# Tuning a nanobody against a RelE/ParE family toxin

The target was a bacterial type II toxin-antitoxin system RelE/ParE family toxin.

Target sequence: MELTFSKDALKFLKKLPTKDVKRVQTKILYLLNSVEQSGLVPSGELDIKALEGEWQGFLRMRVGKIRIIFAINSELDELQIHGINFRGNAYKTLSVDHAVALKIRT

Starting nanobody, numbered sequentially like the target: QVQLQESGGGLVQAGGSLRLSCAASGTIFSVFANGWYRQAPGKERELVAGITRRGRTNYADSVKGRFTISRDNAKNTVYLQMNSLKPEDTAVYYCAVGWYSMSTTYIEALYWGQGTQVTVSS

Co-folded model of the target and the binder:
């Protein structure tokens, strides 16, 4: 399974302290390995919830004060990181260009 | 802090070979994608080769069949094997560590090395 990032997620990562980037990397690696081995999102072990409404098909992972919005695209075999933000803003900043991909995956 | 250390540049005759190495520190290397970029005088920096976390490679057309990118996750090191070198390969070569981007289908560089000079004489 490949790991891909939106432009907005990459911009946010560039601003984070190295320690916070390492924490995010560790959680993303755990998520990747769990999905690859079991086909399941480890929502009991990681702070993950499915999103609803206009965000249906997305999941949210918390890493301390950081929220990560992601989707699993089975057709592309990708874990897609669509947004990374501090609490309160992550849901409103997703790109319109990715809306079609959002509706396809859970 | 992420630090990148390049090595293996130098002067070589046309038709010769060089192997560039880039050791990364301060990060979990296995999550990153890696790239080699080059910049000749008066030109923009261009992607030469990229490799994803799963080992999928991509090359500039000008180097296909001559250059090979590889990575060793145990050593946190990415390599560029450069064979059949030409004078037009003369440039500063930069190691990059970053993320595989949905929008570009290539590596979006987050961290850069200092660069290593490769000079190919005719």

All structures and binding effects described here were predicted by computer, and none was measured at the bench.

## 1. G26Q, Y100R, E108D

In the binder's CDR1, G26 only grazed target K22. In CDR3, Y100 lay against target T4 and made a backbone hydrogen bond to F5 on the same strand, while E108 rested on the helical target residue L10.

This mutant's affinity was estimated to be far higher than the starting design's, and it became the running best. R100 kept the tyrosine's contacts and added salt bridges to target E2 and E78. D108 stayed on L10 and paired with target K14, while Q26 found no lasting partner. Better charge matching probably explained the gain, though the swaps shared the credit.

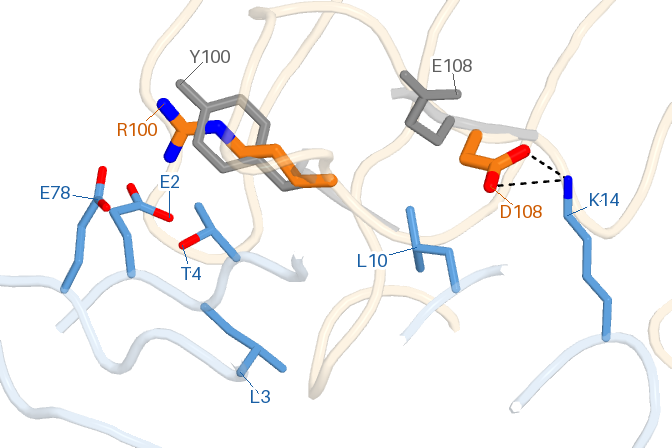
Y100R and E108D near target E2, T4, L10, K14 and E78, with old side chains gray, new ones orange and target residues blue. Each close-up shows one of several predicted models, with close polar atoms joined by dashes; the text counts only contacts that most of the models share.

## 2. W99R, R100M, D108S

All three swaps fell in CDR3. Binder W99 sat against target F5, L10, L13 and Q25, and R100 and D108 carried the newly formed salt bridges.

The mutant showed much poorer predicted binding and was dropped. It could not be placed reliably on the target. Putting a charge into a largely hydrophobic site while removing the ion pairs offered several plausible causes at once.

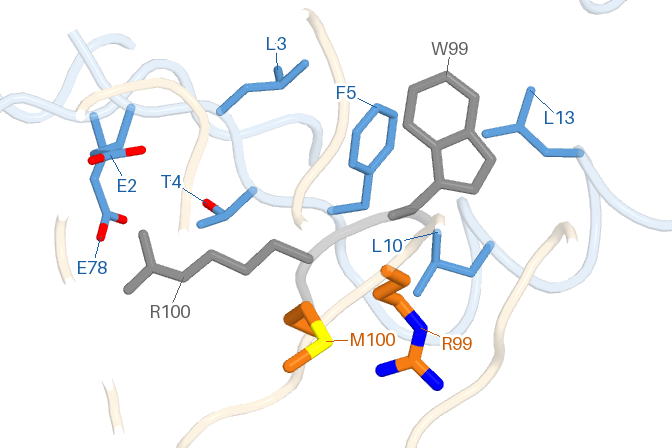
W99R and R100M laid onto the earlier design's pose, near target E2, F5, L10, L13 and E78.

## 3. F32D, R53S, S101G

Binder R53, in CDR2, hydrogen-bonded to the backbone of target M1, leaned on L32 and formed a salt bridge with E36. Binder F32 in CDR1 just brushed target Q25, and S101 in CDR3 skimmed target T4, F5 and L10.

The prediction flagged this mutant as probably far looser than the running best, and no trustworthy pose emerged. Serine has neither arginine's reach nor its charge, which made R53S a suspect, but losing an aromatic ring or loosening CDR3 with glycine could also have mattered.

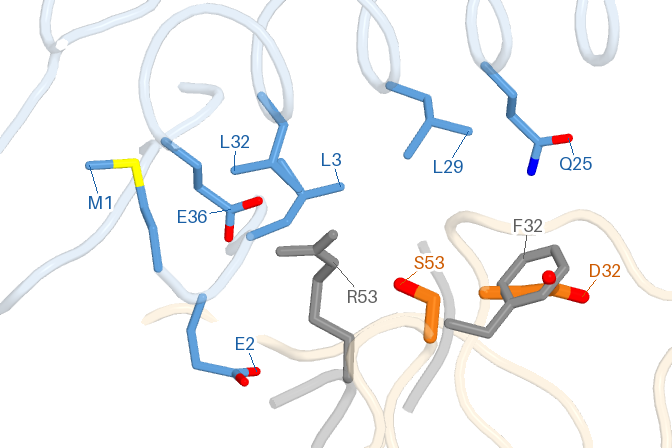
R53S and F32D near target M1, Q25, L32 and E36.

## 4. R53P, W99L, S101Y

Binder R53 had linked target M1 to the helix bearing L32 and E36. W99 had covered the patch around target F5 and L10, with S101 making light contact beside it.

Affinity was estimated to be far below that of the running best, and the binding mode was left uncertain. Proline could not replace arginine's polar bonds, leucine offered less surface than tryptophan, and tyrosine may have crowded its site. Their effects could not be separated.

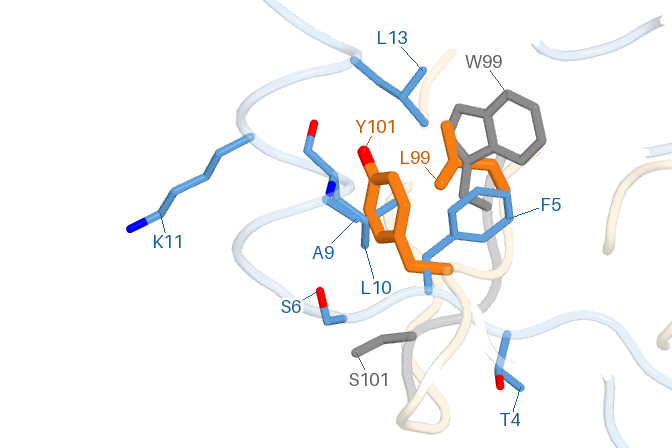
W99L and S101Y laid onto the earlier design's pose, near target F5, S6, L10 and L13.

## 5. F32Q, W99L, R100F

Binder F32 and W99 both reached target Q25, W99 also covering F5, L10 and L13. R100 joined the target strand through its backbone and met E2 and E78 with its side chain.

This mutant showed much weaker computed binding, with no dependable complex. Keeping position 99 hydrophobic was not enough in this company, perhaps because leucine was too small or because phenylalanine at 100 could not answer the target's acids.

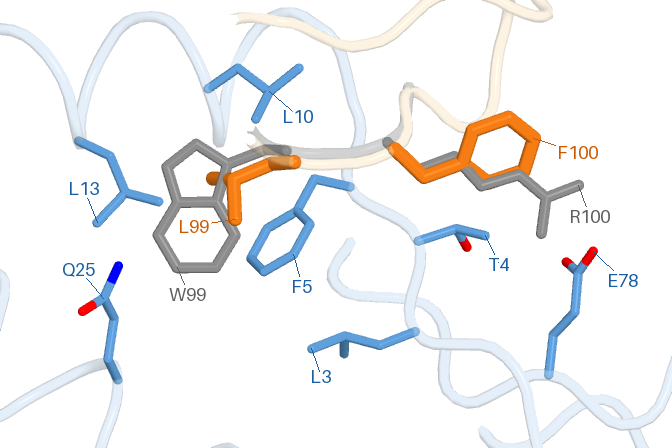
W99L and R100F near target T4, F5, L10, L13 and E78.

## 6. F32H, R53S, D108Q

Binder R53 and D108 held salt bridges to target E36 and K14, respectively, while F32 made only glancing contact with target Q25.

The mutant was flagged as likely to bind far more loosely than the running best. Its position on the target was unresolved. Neutralizing both charged residues was a reasonable explanation, although the histidine could not be excluded.

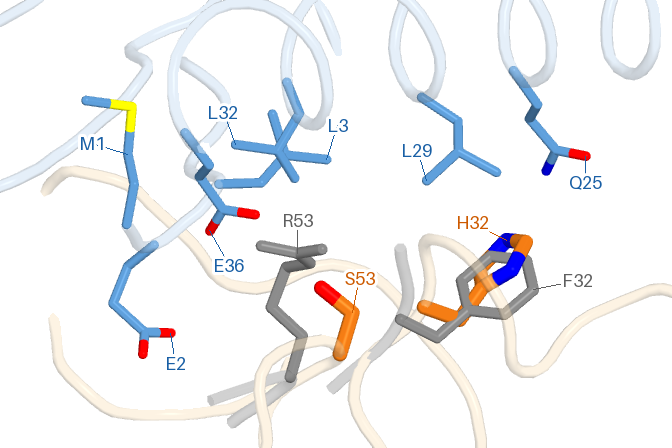
R53S and F32H near target M1, Q25, L32 and E36.

## 7. M102S

Binder M102, in CDR3, spread across target T4, F5 and S6 and over to Q80 and H82 on another strand. Its backbone also hydrogen-bonded to that of F5.

The estimated affinity of M102S fell far short of the running best, and no convincing pose remained. Serine can make the same backbone bond, so this lone swap suggested that methionine's long, nonpolar side chain was what secured the site.

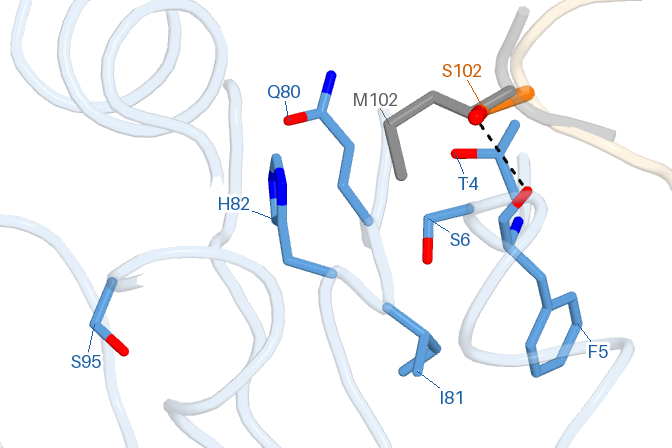
M102S near target T4, F5, S6, Q80 and H82.

## 8. F32L, S101N, D108Q

Binder F32 and S101 touched the target only lightly, at Q25 and around F5. D108 lay against target L10 and paired with K14.

The mutant showed poorer predicted binding and was set aside. N101 hydrogen-bonded to the backbone of target F5, and Q108 to that of L10, but the K14 salt bridge was gone. Binder L32 made no regular contact, and its neighbors S30 and V31 lost contacts with target L29, L3 and Q25. The new hydrogen bonds apparently did not cover those losses.

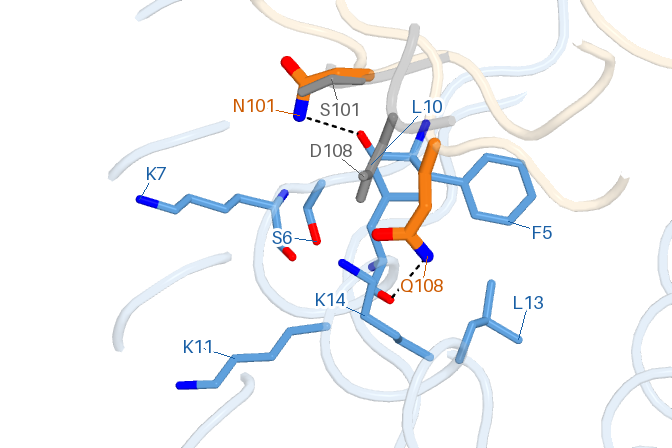
D108Q and S101N near target F5, L10 and K14.

## 9. V31D

Binder V31, in CDR1, nestled against target L3, Q25 and L29.

V31D came out as probably indistinguishable from the running best in predicted binding, and was not kept. Of those partners, D31 retained only L29, and binder R100 lost its salt bridge to target E2. Meanwhile, binder R54 paired with target D77, F32 settled against Q25 and W99 reached L3. These shifts may have offset one another, suggesting that valine was dispensable here.

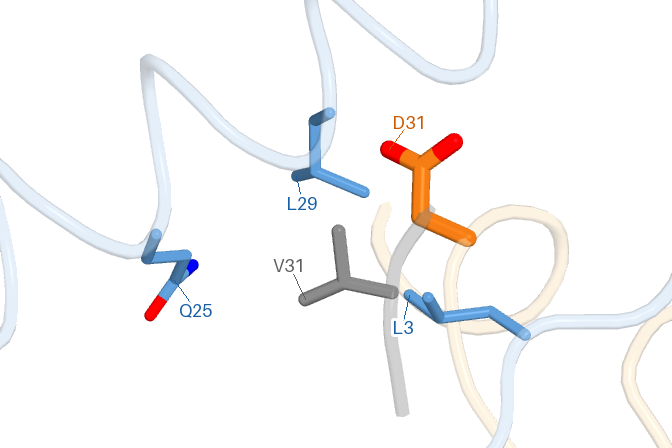
V31D near target L3, Q25 and L29.

## 10. M102G

This swap removed the side chain of binder M102, which had spanned the target's strands from T4 and F5 to Q80 and H82.

Affinity was estimated to be much lower than that of the running best, with no reliable docking arrangement. Glycine may have added flexibility, but the similar result with serine pointed to lost side-chain packing as the common cause.

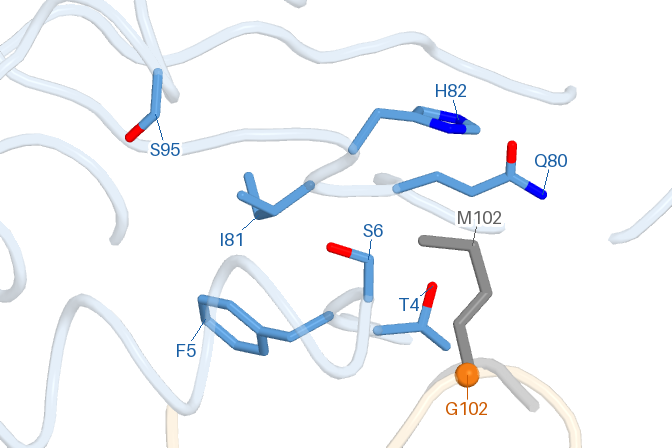
M102G near target T4, F5, S6, Q80 and H82.

## 11. R100Y

This swap restored the starting tyrosine. Binder R100 had rested on target T4, bonded to the F5 backbone and formed salt bridges with E2 and E78.

R100Y showed far poorer modelled binding and had no well-defined pose. That isolated arginine's value in this background, plausibly as a positive charge beside acidic residues. It did not explain why tyrosine had supported a pose in the starting design, so the surrounding sequence probably mattered too.

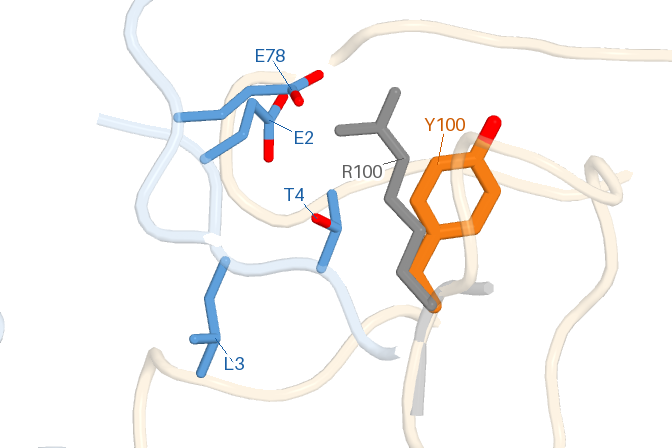
R100Y near target E2, L3, T4 and E78.

## 12. F32L

Binder F32, which only brushed target Q25, was now changed on its own.

The prediction marked F32L as probably much looser than the running best. Leucine made no consistent target contact, binder S30 lost target L29, and V31 lost L3 and Q25. The ring may therefore have helped to shape the binder's loops. The penalty was larger than in mutant 8, which included the same swap, and the contacts did not explain that difference.

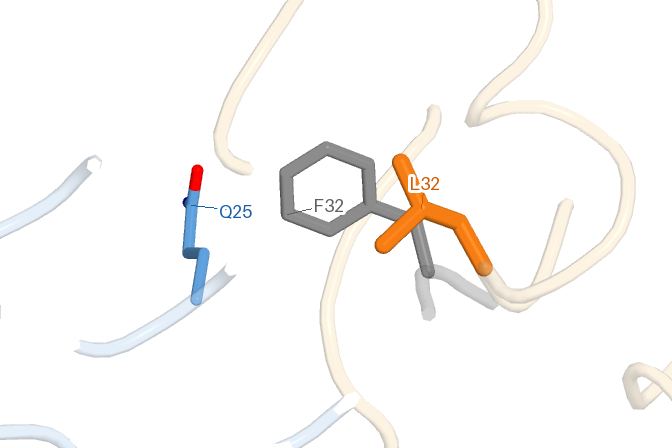
F32L near target Q25.

## 13. S101Q

Binder S101 sat between R100 and M102, just within reach of target T4, F5 and L10.

The affinity of S101Q was estimated to be higher, and it became the running best. Q101 lay against target K7 and L10. Binder I28 gained contact with target L29, R53 with E2 and W99 with L3, though S30 and V31 lost some contacts. Glutamine's longer side chain probably reached helix surface that serine had left uncovered.

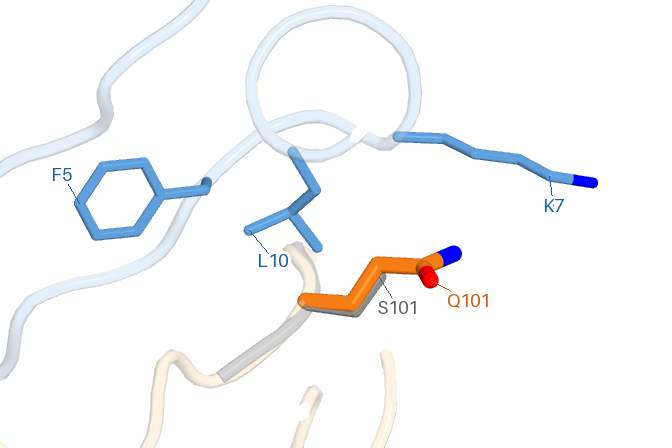
S101Q near target F5, K7 and L10.

## 14. Y111I

Binder Y111, at the end of CDR3, hydrogen-bonded to target Q25.

Y111I showed much poorer predicted binding and was discarded. Isoleucine made no stable target contact, and the recent contacts of binder I28 with target L29 and R53 with E2 disappeared. The missing hydrogen bond may have contributed, but so may the exchange of a flat ring for a branched side chain at the loop's base.

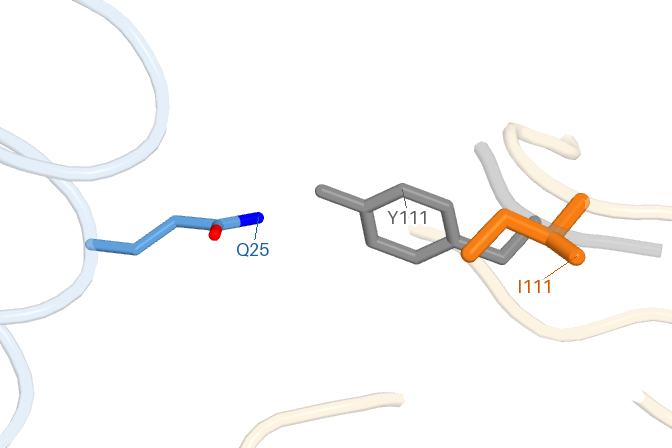
Y111I near target Q25.

## 15. S30N, R100I, D108I

Binder S30, in CDR1, lightly touched target L29. R100 lay along target T4 and F5 and paired with E78, while D108 contacted L10 and paired with K14.

This mutant was flagged as likely far looser than the running best, and no credible pose was found. Isoleucine could form neither salt bridge, which fitted the other losses at these positions, although S30N's share remained unknown.

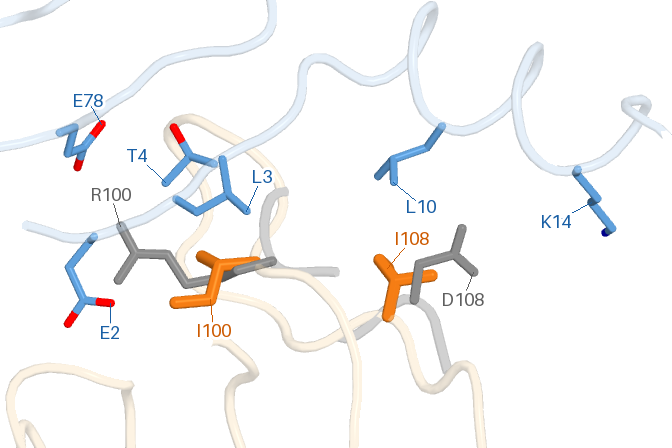
R100I and D108I near target T4, L10, K14 and E78.

## 16. N34V

Binder N34, at the end of CDR1, had no sustained contact with the target.

The affinity of N34V was estimated to exceed that of the running best, and the swap was kept. V34 did not engage the target either. Binder R56 gained contact with target E2, while R53's contact with E2, I28's with L29 and Y111's hydrogen bond to Q25 were lost, so that bond was evidently not essential. The contacts did not explain the gain; valine may have improved the binder's own packing beneath its loops.

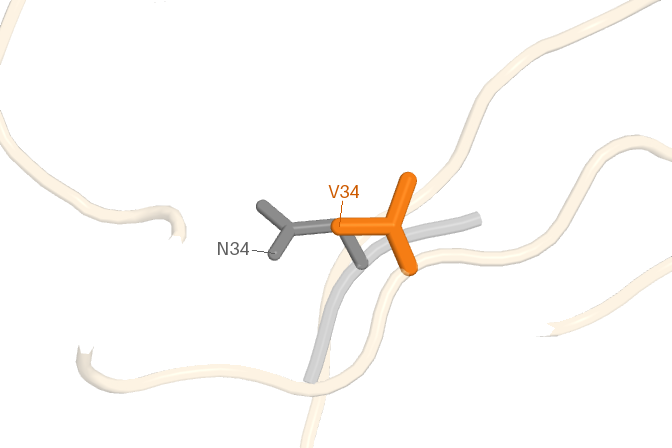
N34V, with no target residue close enough to be drawn.

## What this target wants from a binder

The best design was mutant 16, carrying G26Q, N34V, Y100R, S101Q and E108D. It had a confidently modelled interface and far better predicted binding than the start.

Its sequence: QVQLQESGGGLVQAGGSLRLSCAASQTIFSVFAVGWYRQAPGKERELVAGITRRGRTNYADSVKGRFTISRDNAKNTVYLQMNSLKPEDTAVYYCAVGWRQMSTTYIDALYWGQGTQVTVSS

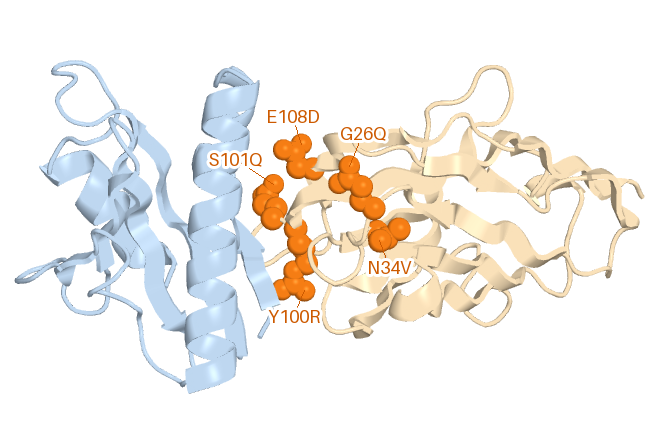
The final complex, with the target pale blue, the binder pale orange and side chains that differ from the start as orange spheres.

The predictions favor a CDR3 that pairs backbone to backbone with target F5 through binder positions 100 and 102. Position 102 wants a long, nonpolar side chain such as methionine, reaching target Q80 and H82. Position 100 favors arginine, although its salt bridges did not persist in the final model, and 101 favors glutamine against target K7 and L10.

They also support a large aromatic at binder 99 over target L3, F5 and L10, an acid at 108 facing K14, and arginine at 53 facing E36, though none of these was changed alone. The rest of CDR2 gathered around target E2, with a hydrogen bond from T52 and a salt bridge from R56.

The swaps to avoid, on these predictions, are those that shrink M102, strip the complementary charges, or replace the rings of F32 and Y111 with aliphatic side chains. Binder position 31 tolerated an acid, whereas F32 and V34 showed that residues with little or no target contact can still shift predicted binding.